Minibinder design against a MoaD/ThiS family protein

The target is a MoaD/ThiS family protein from Candidatus Methanosuratincola sp.

Target sequence: MKVRVTYMAVLRGVSEIPEREIEFNGSTLGDLVEFLRATEPAALKSRMFDESSRMRADIVVFINDADSMLTGGMAAPLKDGDEVVFLPSVHGG

Starting binder sequence: GVILKDVMDELKREFREKLRKEFGDEISEELEEEMIEEFDKEQRLFFRLMRHRFGVDDPDFEDVLLSPEAVEFFINYFRQFIEEMIELIRERLQ

The predicted pose of the binder on its target:
């Protein structure tokens, strides 16, 4: 399956290619996140995942402009051509 | 209410001023303008994704009026973003 991934905020800053097409084996947001955990550079992973290798809770994920929590969180289905955006929320303002 | 475009313009001015204060001539004018253009893209994408939380459905966002709460949320996000970008640039120049 192929999806378009965009990193925002600090994730954009540490990413060499902050917007790109990603091909992976899977059908859910969780499957995509596992693929990214395995393949992304350490600088991005340290900002995206906690010490337990879970995606940081302050990252909001949008699938086609809709908050992924509205469609199942990590179980949210993905389709070919979907746009997935990772947005770290603002904390400690 | 406050016009979204005015908030975006003020934040871009703030970012440009911080880039100049922190880095001066270490950043060319061309690189500075590229950073401001990327900042603008980030602002537009952020609003597009978050517009429902601001109570706005209108896709023409340049004349959108924001409540004080929405303005504060937008400003807090982008001031944090500015500080993080400044730190990332500083790390790369070392």
């Amino acid at each position: 399956m192929k999806v378009r991934v965009t990193y925002m905020a600090v994730l954009r800053g540490v990413s060499e290619i902050p917007e790109r097409e990603i091909e992976f084996n899977g059908s859910t947001l969780g499957d995509l996140v596992e693929f990214l955990r395995a393949t992304e550079p350490a600088a991005l992973k340290s900002r995206m995942f906690d010490e337990s290798s879970r995606m940081r809770a302050d990252i909001v994920v949008f699938i086609n402009d809709a908050d992924s929590m509205l469609t199942g969180g990590m179980a949210a289905p993905l389709k070919d051509g979907d746009e997935v955006v990772f947005l770290p929320s603002v904390h400690g303002g | 209410g406050v016009i979204l475009k005015d908030v975006m313009d003020e934040l871009k001015r703030e970012f440009r001023e911080k880039l100049r204060k922190e880095f001066g001539d270490e950043i060319s004018e061309e690189l500075e303008e590229e950073m401001i253009e990327e900042f603008d893209k980030e602002q537009r994408l952020f609003f597009r994704l978050m517009r429902h939380r601001f109570g706005v459905d209108d896709p023409d966002f340049e004349d959108v009026l924001l409540s004080p709460e929405a303005v504060e949320f937008f400003i807090n996000y982008f001031r944090q973003f500015i500080e993080e970008m400044i730190e990332l640039i500083r790390e790369r120049l070392q």

All structures here are computed, as is every judgment that a change strengthens, weakens or maintains binding; none is measured.

The first mutant modifies the starting binder through Ile3→Pro, and its predicted affinity holds steady. Position 3 lies in a loop and makes no lasting contact with the target as either residue, which probably explains why even a rigid proline is tolerated. The starting design remains the current lead.

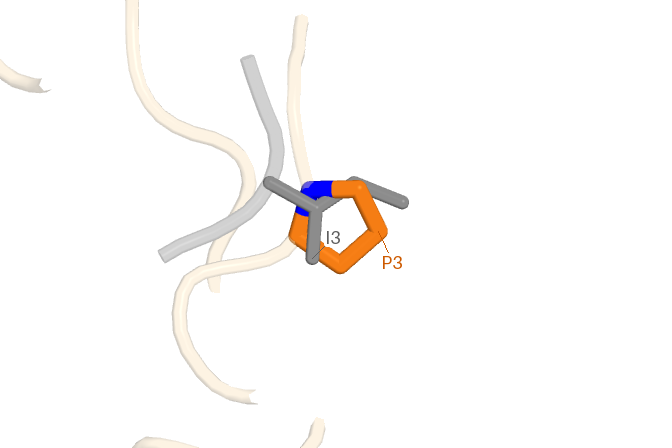
Ile3→Pro, with no target residue near enough to draw; close-ups show old side chains in gray, new ones in orange and target residues in blue. Throughout, dashed lines are the polar contacts of just the one model drawn; the text counts only contacts that most of the models share.

Introducing Arg48→Glu + Gln80→Tyr is predicted to lower binding sharply, and the mutant has no reliable placement on the target. In the current lead, Arg48 on helix 2 forms salt bridges with the target's Asp65 and Glu83, while Gln80 on helix 3 rests against target Val90. Glutamate would face negative charge with negative charge, a plausible cause of the loss, though the two replacements are not separated here.

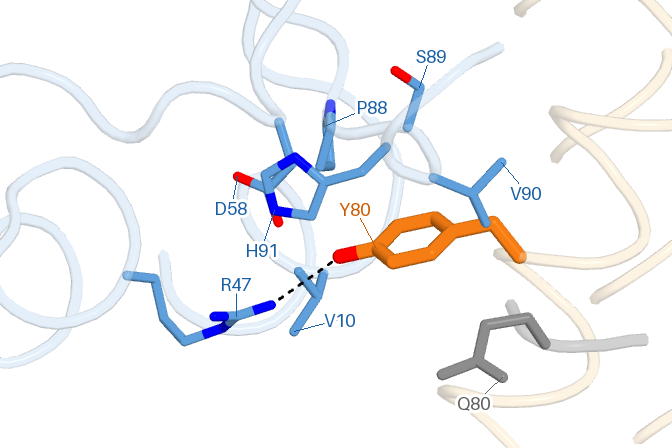
The Gln80→Tyr replacement, with target residues including Pro88, Ser89, Val90 and His91.

Phe46→Val + Leu49→Phe in the binder greatly weakens predicted binding, again leaving the docking uncertain. Both positions are on helix 2: Phe46 covers target Leu87, and Leu49 sits against target Phe62, Asp65 and Val85. Valine may be too short for the first site and phenylalanine too bulky for the second, but either could be responsible.

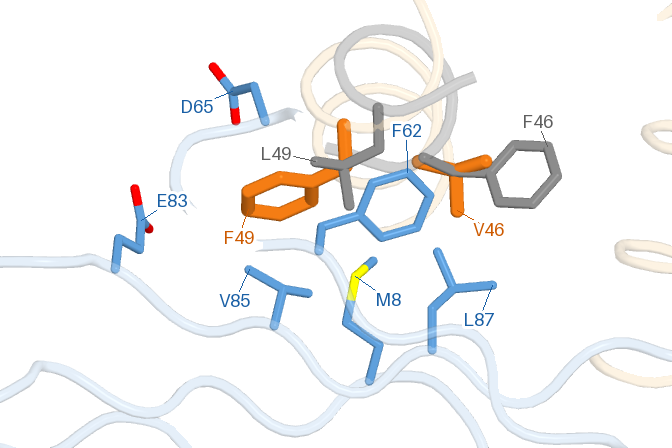
Phe46→Val + Leu49→Phe, with target Phe62, Asp65, Val85 and Leu87.

For Arg48→Lys, the predicted outcome is a large loss of affinity. No trustworthy complex emerges, even though the positive charge is kept. Arginine's longer reach and broad guanidinium group are probably what allow it to engage target Asp65 and Glu83 together, so charge alone appears insufficient.

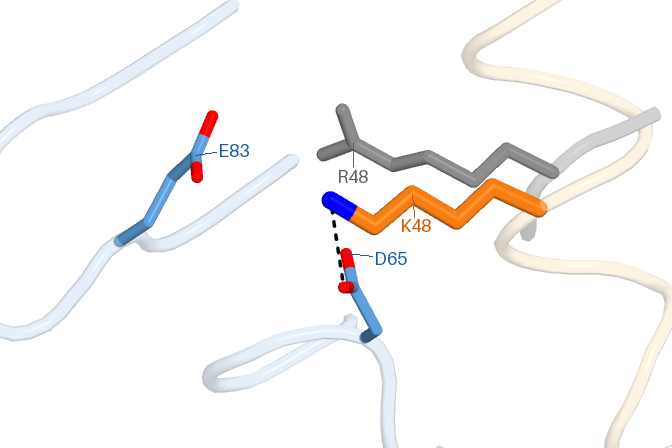
Arg48→Lys, with target Asp65 and Glu83.

Against the target, the Glu42→Asp mutant is predicted to perform better than the current lead. Glu42, on helix 2, touches target Met8, hydrogen-bonds to the backbone of Ala9 and forms a salt bridge with Arg12. Aspartate keeps all of this and also packs against Arg12, while binder Tyr77 gains a hydrogen bond to the backbone of target Pro88. The shorter side chain may let the binder seat more snugly. This mutant becomes the current lead.

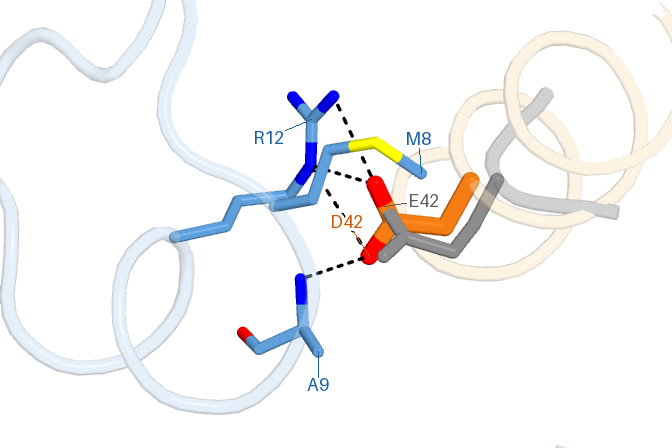
Glu42→Asp, with target Met8, Ala9 and Arg12.

With Arg51→Asn, the binder's predicted affinity stays about level. Arg51, on helix 2, only grazes target Asp65, and asparagine has no persistent contact. Unlike Arg48, this arginine seems to contribute little here. The replacement is not kept.

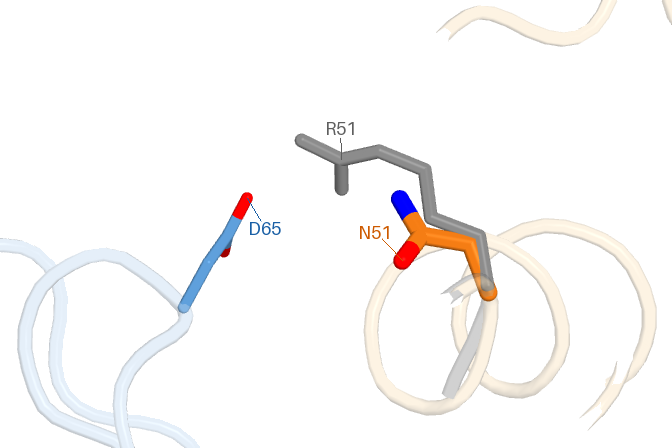
Arg51→Asn, with target Asp65.

Introducing Leu88→Trp is expected to lower binding. Both side chains lie against Gly13 and Val14 in a target helix, but the mutant loses the hydrogen bond from binder Arg92 to the Gly13 backbone. The large indole ring may hold this end of helix 3 away from the target.

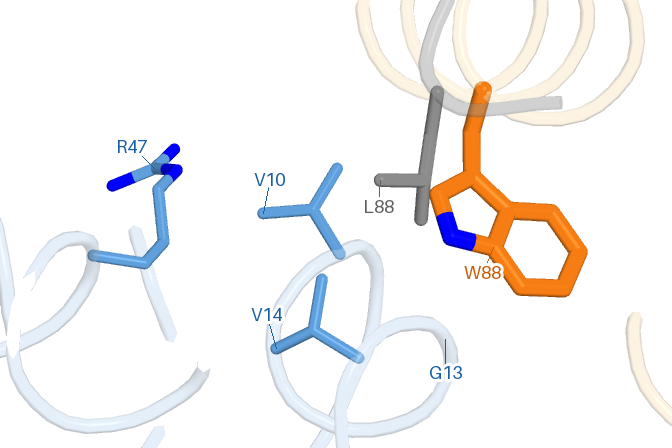
Leu88→Trp, with target Val10, Gly13, Val14 and Arg47.

Asp42→Met weakens modelled binding by a wide margin. Methionine packs against target Met8, Ala9 and Arg12, but makes neither the backbone hydrogen bond nor the salt bridge, and binder Tyr77 loses contact with target Leu87. Hydrophobic packing seems a poor substitute for the carboxylate that both aspartate and glutamate supply.

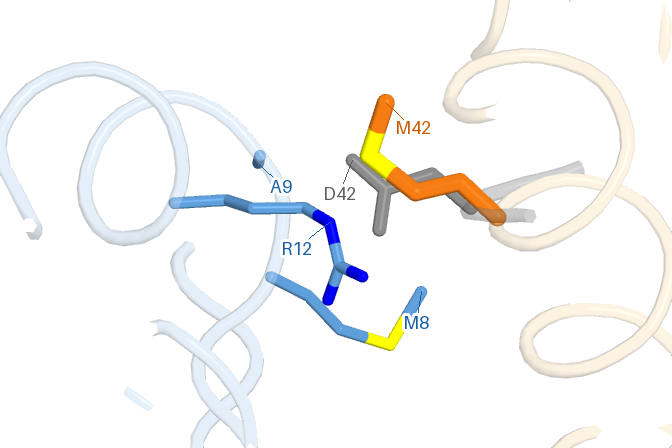
Asp42→Met, with target Met8, Ala9 and Arg12.

For Asp42→Ala + Phe46→Ile, the prediction is a steep loss of affinity, with no dependable binding arrangement. Alanine removes the carboxylate that engages target Ala9 and Arg12, and isoleucine removes the aromatic ring over target Leu87. The methionine result suggests that losing the acid could be enough, so this mutant says little about position 46 itself.

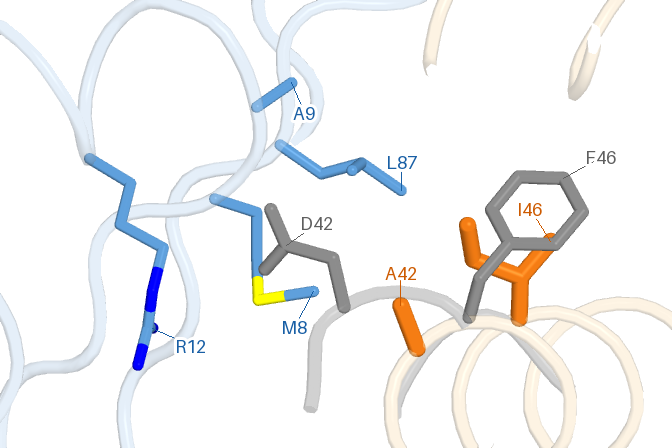
Asp42→Ala + Phe46→Ile, with target Met8, Ala9, Arg12 and Leu87.

The Leu49→His mutant is predicted to perform far worse than the current lead, and its position on the target is unresolved. Leucine fits against the nonpolar side chains of target Phe62 and Val85. Histidine's flat, polar ring probably matches that surface in neither shape nor chemistry.

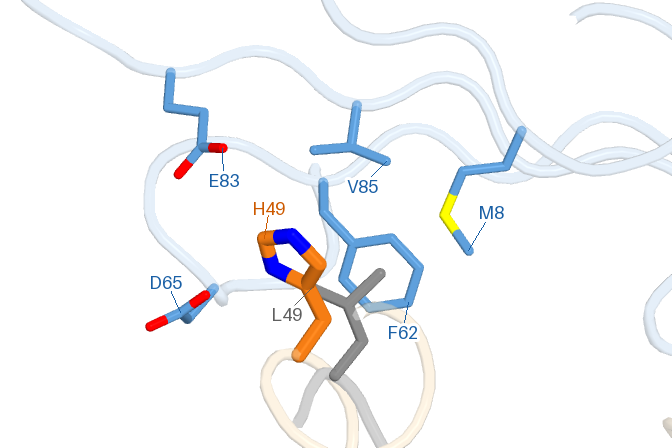
Leu49→His, with target residues including Phe62, Asp65 and Val85.

When the binder carries Asp42→Glu + Leu49→Trp, its predicted affinity falls steeply, and no convincing complex is obtained. Glutamate at 42 gives up an earlier gain, but it was compatible with docking in the starting design. Tryptophan is therefore the likelier cause, perhaps because it overfills the site at target Phe62 and Val85.

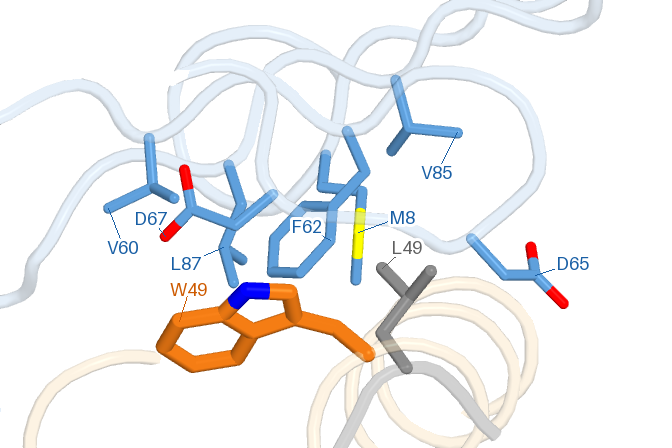
Leu49→Trp, with the mutant laid onto the earlier design's pose near target Phe62, Asp65, Val85 and Leu87.

Introducing Tyr77→Gln is predicted to raise binding. Tyr77, on helix 3, packs against target Leu87 and Val90 and hydrogen-bonds to the Pro88 backbone. Glutamine keeps that bond, adds hydrogen bonds to Ser89 and the Val90 backbone, and packs against Ser89. Its amide can both donate and accept hydrogen bonds, which plausibly suits this target loop.

Other contacts shift too. Binder Phe81 now reaches target Leu87 and binder Glu84 pairs with target Arg47, while Asp42 stops packing on target Arg12 and Leu49 loses target Val85. The gain may thus partly reflect a resettling of the interface. This mutant becomes the current lead.

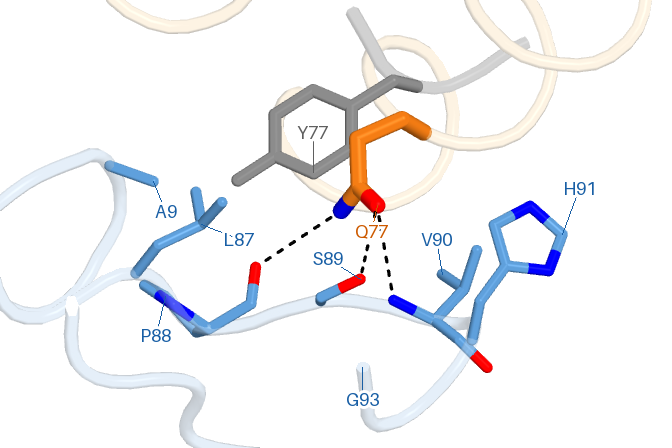
Tyr77→Gln, with target residues including Leu87, Pro88, Ser89 and Val90.

Gln80→Phe leaves predicted binding much as it is. The ring rests on target Val90, just as glutamine does. Binder Leu49 regains target Val85, and binder Glu91 takes over from Glu84 as the partner of target Arg47, with no clear net benefit. The current lead is unchanged.

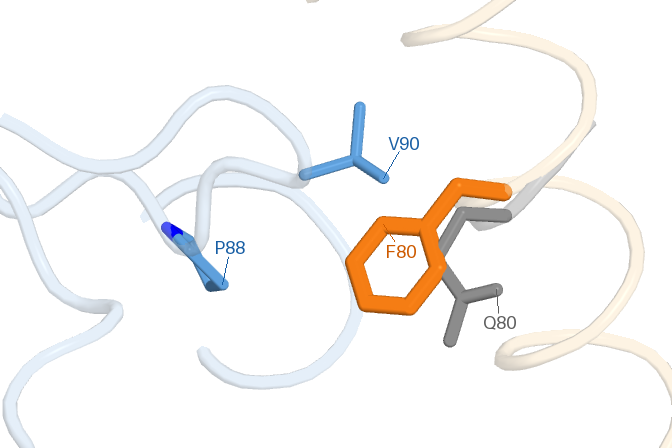
Gln80→Phe, with target Pro88 and Val90.

For Gln77→Ile + Phe81→Ile, the predicted outcome is little change in affinity. Ile77 gives up the hydrogen bonds to the target loop and packs on Val90. Ile81, also on helix 3, keeps target Ala9 but trades Leu87 and Pro88 for Val90. Elsewhere, binder Glu38 gains a salt bridge to target Arg12 while coming near the like-charged Glu19, Asp42 packs on Arg12 again, and Glu84 loses target Arg47. These changes may offset one another, so glutamine's hydrogen bonds do not look indispensable. Neither replacement is kept.

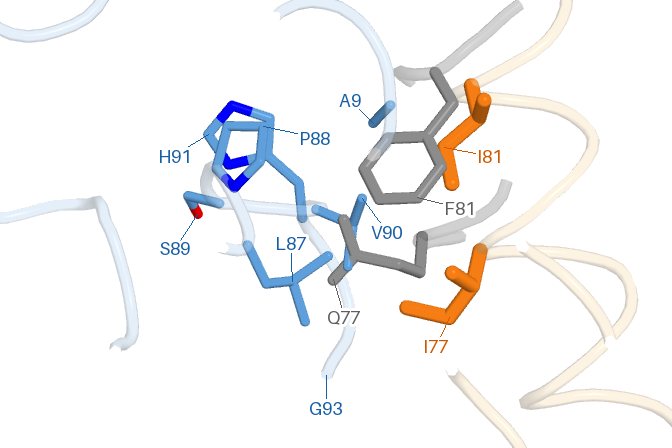
Gln77→Ile + Phe81→Ile, with target residues including Ala9, Leu87, Pro88 and Val90.

The Glu38→Asn + Gln80→Phe mutant is predicted to outperform the current lead. On helix 2, Asn38 packs against target Arg12 as glutamate does, and Phe80 now covers target Pro88 as well as Val90. Binder Leu88 gains target Val10, while the Val85 contact and the change of partner for Arg47 seen with Phe80 alone both recur.

Because Gln80→Phe is neutral by itself, the gain seems to require Asn38, alone or in combination. Removing a negative charge that can approach target Glu19 may help, but the contacts do not establish this. Both replacements pass into the current lead.

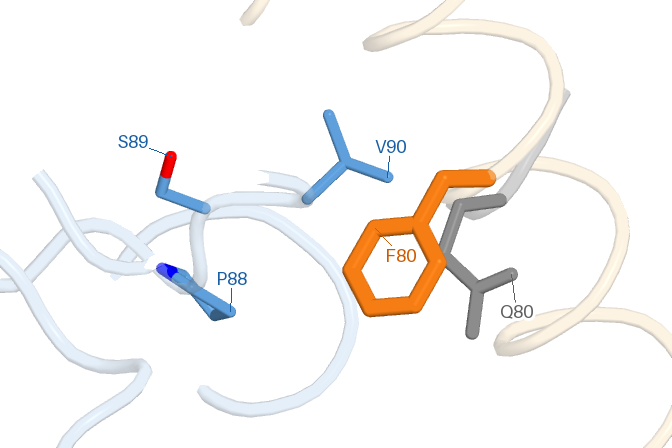
The Gln80→Phe replacement, with target Pro88, Ser89 and Val90.

Modifying the binder through Glu84→Gln leaves its predicted affinity steady. Both residues lie on helix 3 against target Val10. With binder Glu91 now pairing with target Arg47, the charge at 84 appears dispensable. The current lead retains glutamate.

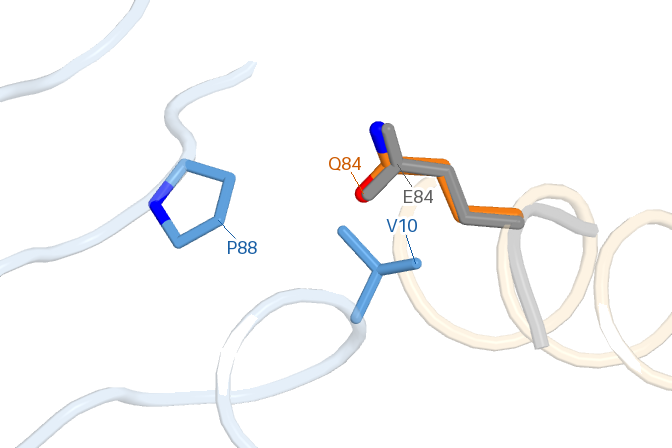
Glu84→Gln, with target Val10 and Pro88.

Introducing Leu49→Ser is expected to lower binding substantially. Serine still touches target Phe62 but loses Asp65 and Val85. So small and polar a side chain probably leaves the site underfilled.

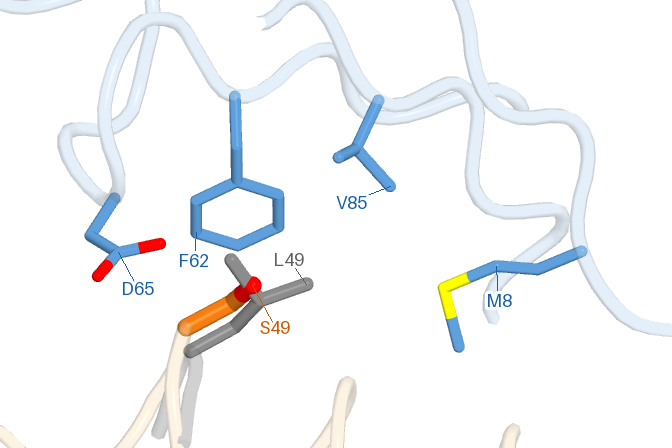
Leu49→Ser, with target Met8, Phe62, Asp65 and Val85.

Leu49→Asn weakens predicted binding, though less severely than serine. It too retains only target Phe62. Asparagine is closer to leucine in size and branching, which may soften the loss, but its polar amide is a poor match for a largely nonpolar surface. Leucine stays.

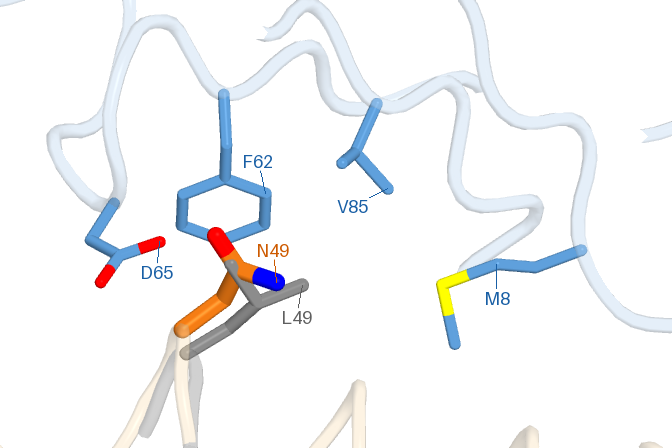
Leu49→Asn, with target Met8, Phe62, Asp65 and Val85.

The best design overall carries Glu38→Asn + Glu42→Asp + Tyr77→Gln + Gln80→Phe. It is predicted to bind far better than the starting design, with a confidently modelled interface.

Final binder sequence: GVILKDVMDELKREFREKLRKEFGDEISEELEEEMIENFDKDQRLFFRLMRHRFGVDDPDFEDVLLSPEAVEFFINQFRFFIEEMIELIRERLQ

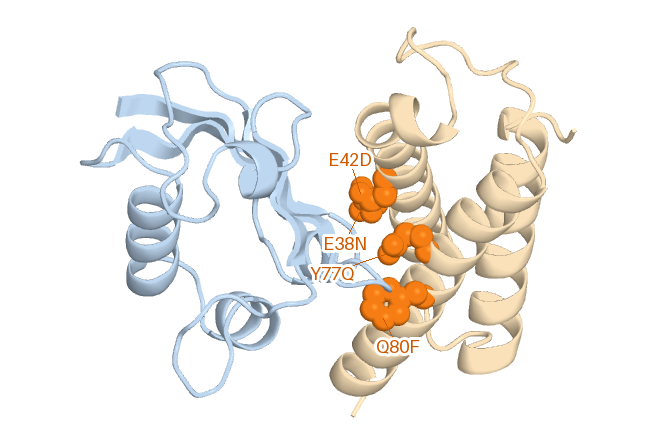
The final complex, with the target in pale blue, the binder in pale orange and the side chains that differ from the start as orange spheres.

On binder helix 2, the predictions favor an acid at 42, preferably aspartate, for the target's Ala9 backbone and Arg12; arginine at 48 for target Asp65 and Glu83; and leucine at 49 for target Phe62 and Val85. Phe46 over target Leu87 is a sensible residue to keep, although it is never varied alone.

On helix 3, they favor glutamine over tyrosine at 77, facing the target's Pro88–Val90 loop, and leucine over tryptophan at 88, facing target Gly13 and Val14. Phe80 helps only when accompanied by Asn38 on helix 2. Binder positions 3, 51 and 84 tolerate the replacements tried. The changes the predictions disfavor most are removing the carboxylate at 42, replacing Arg48 even with lysine, and putting a polar or bulky aromatic side chain at 49.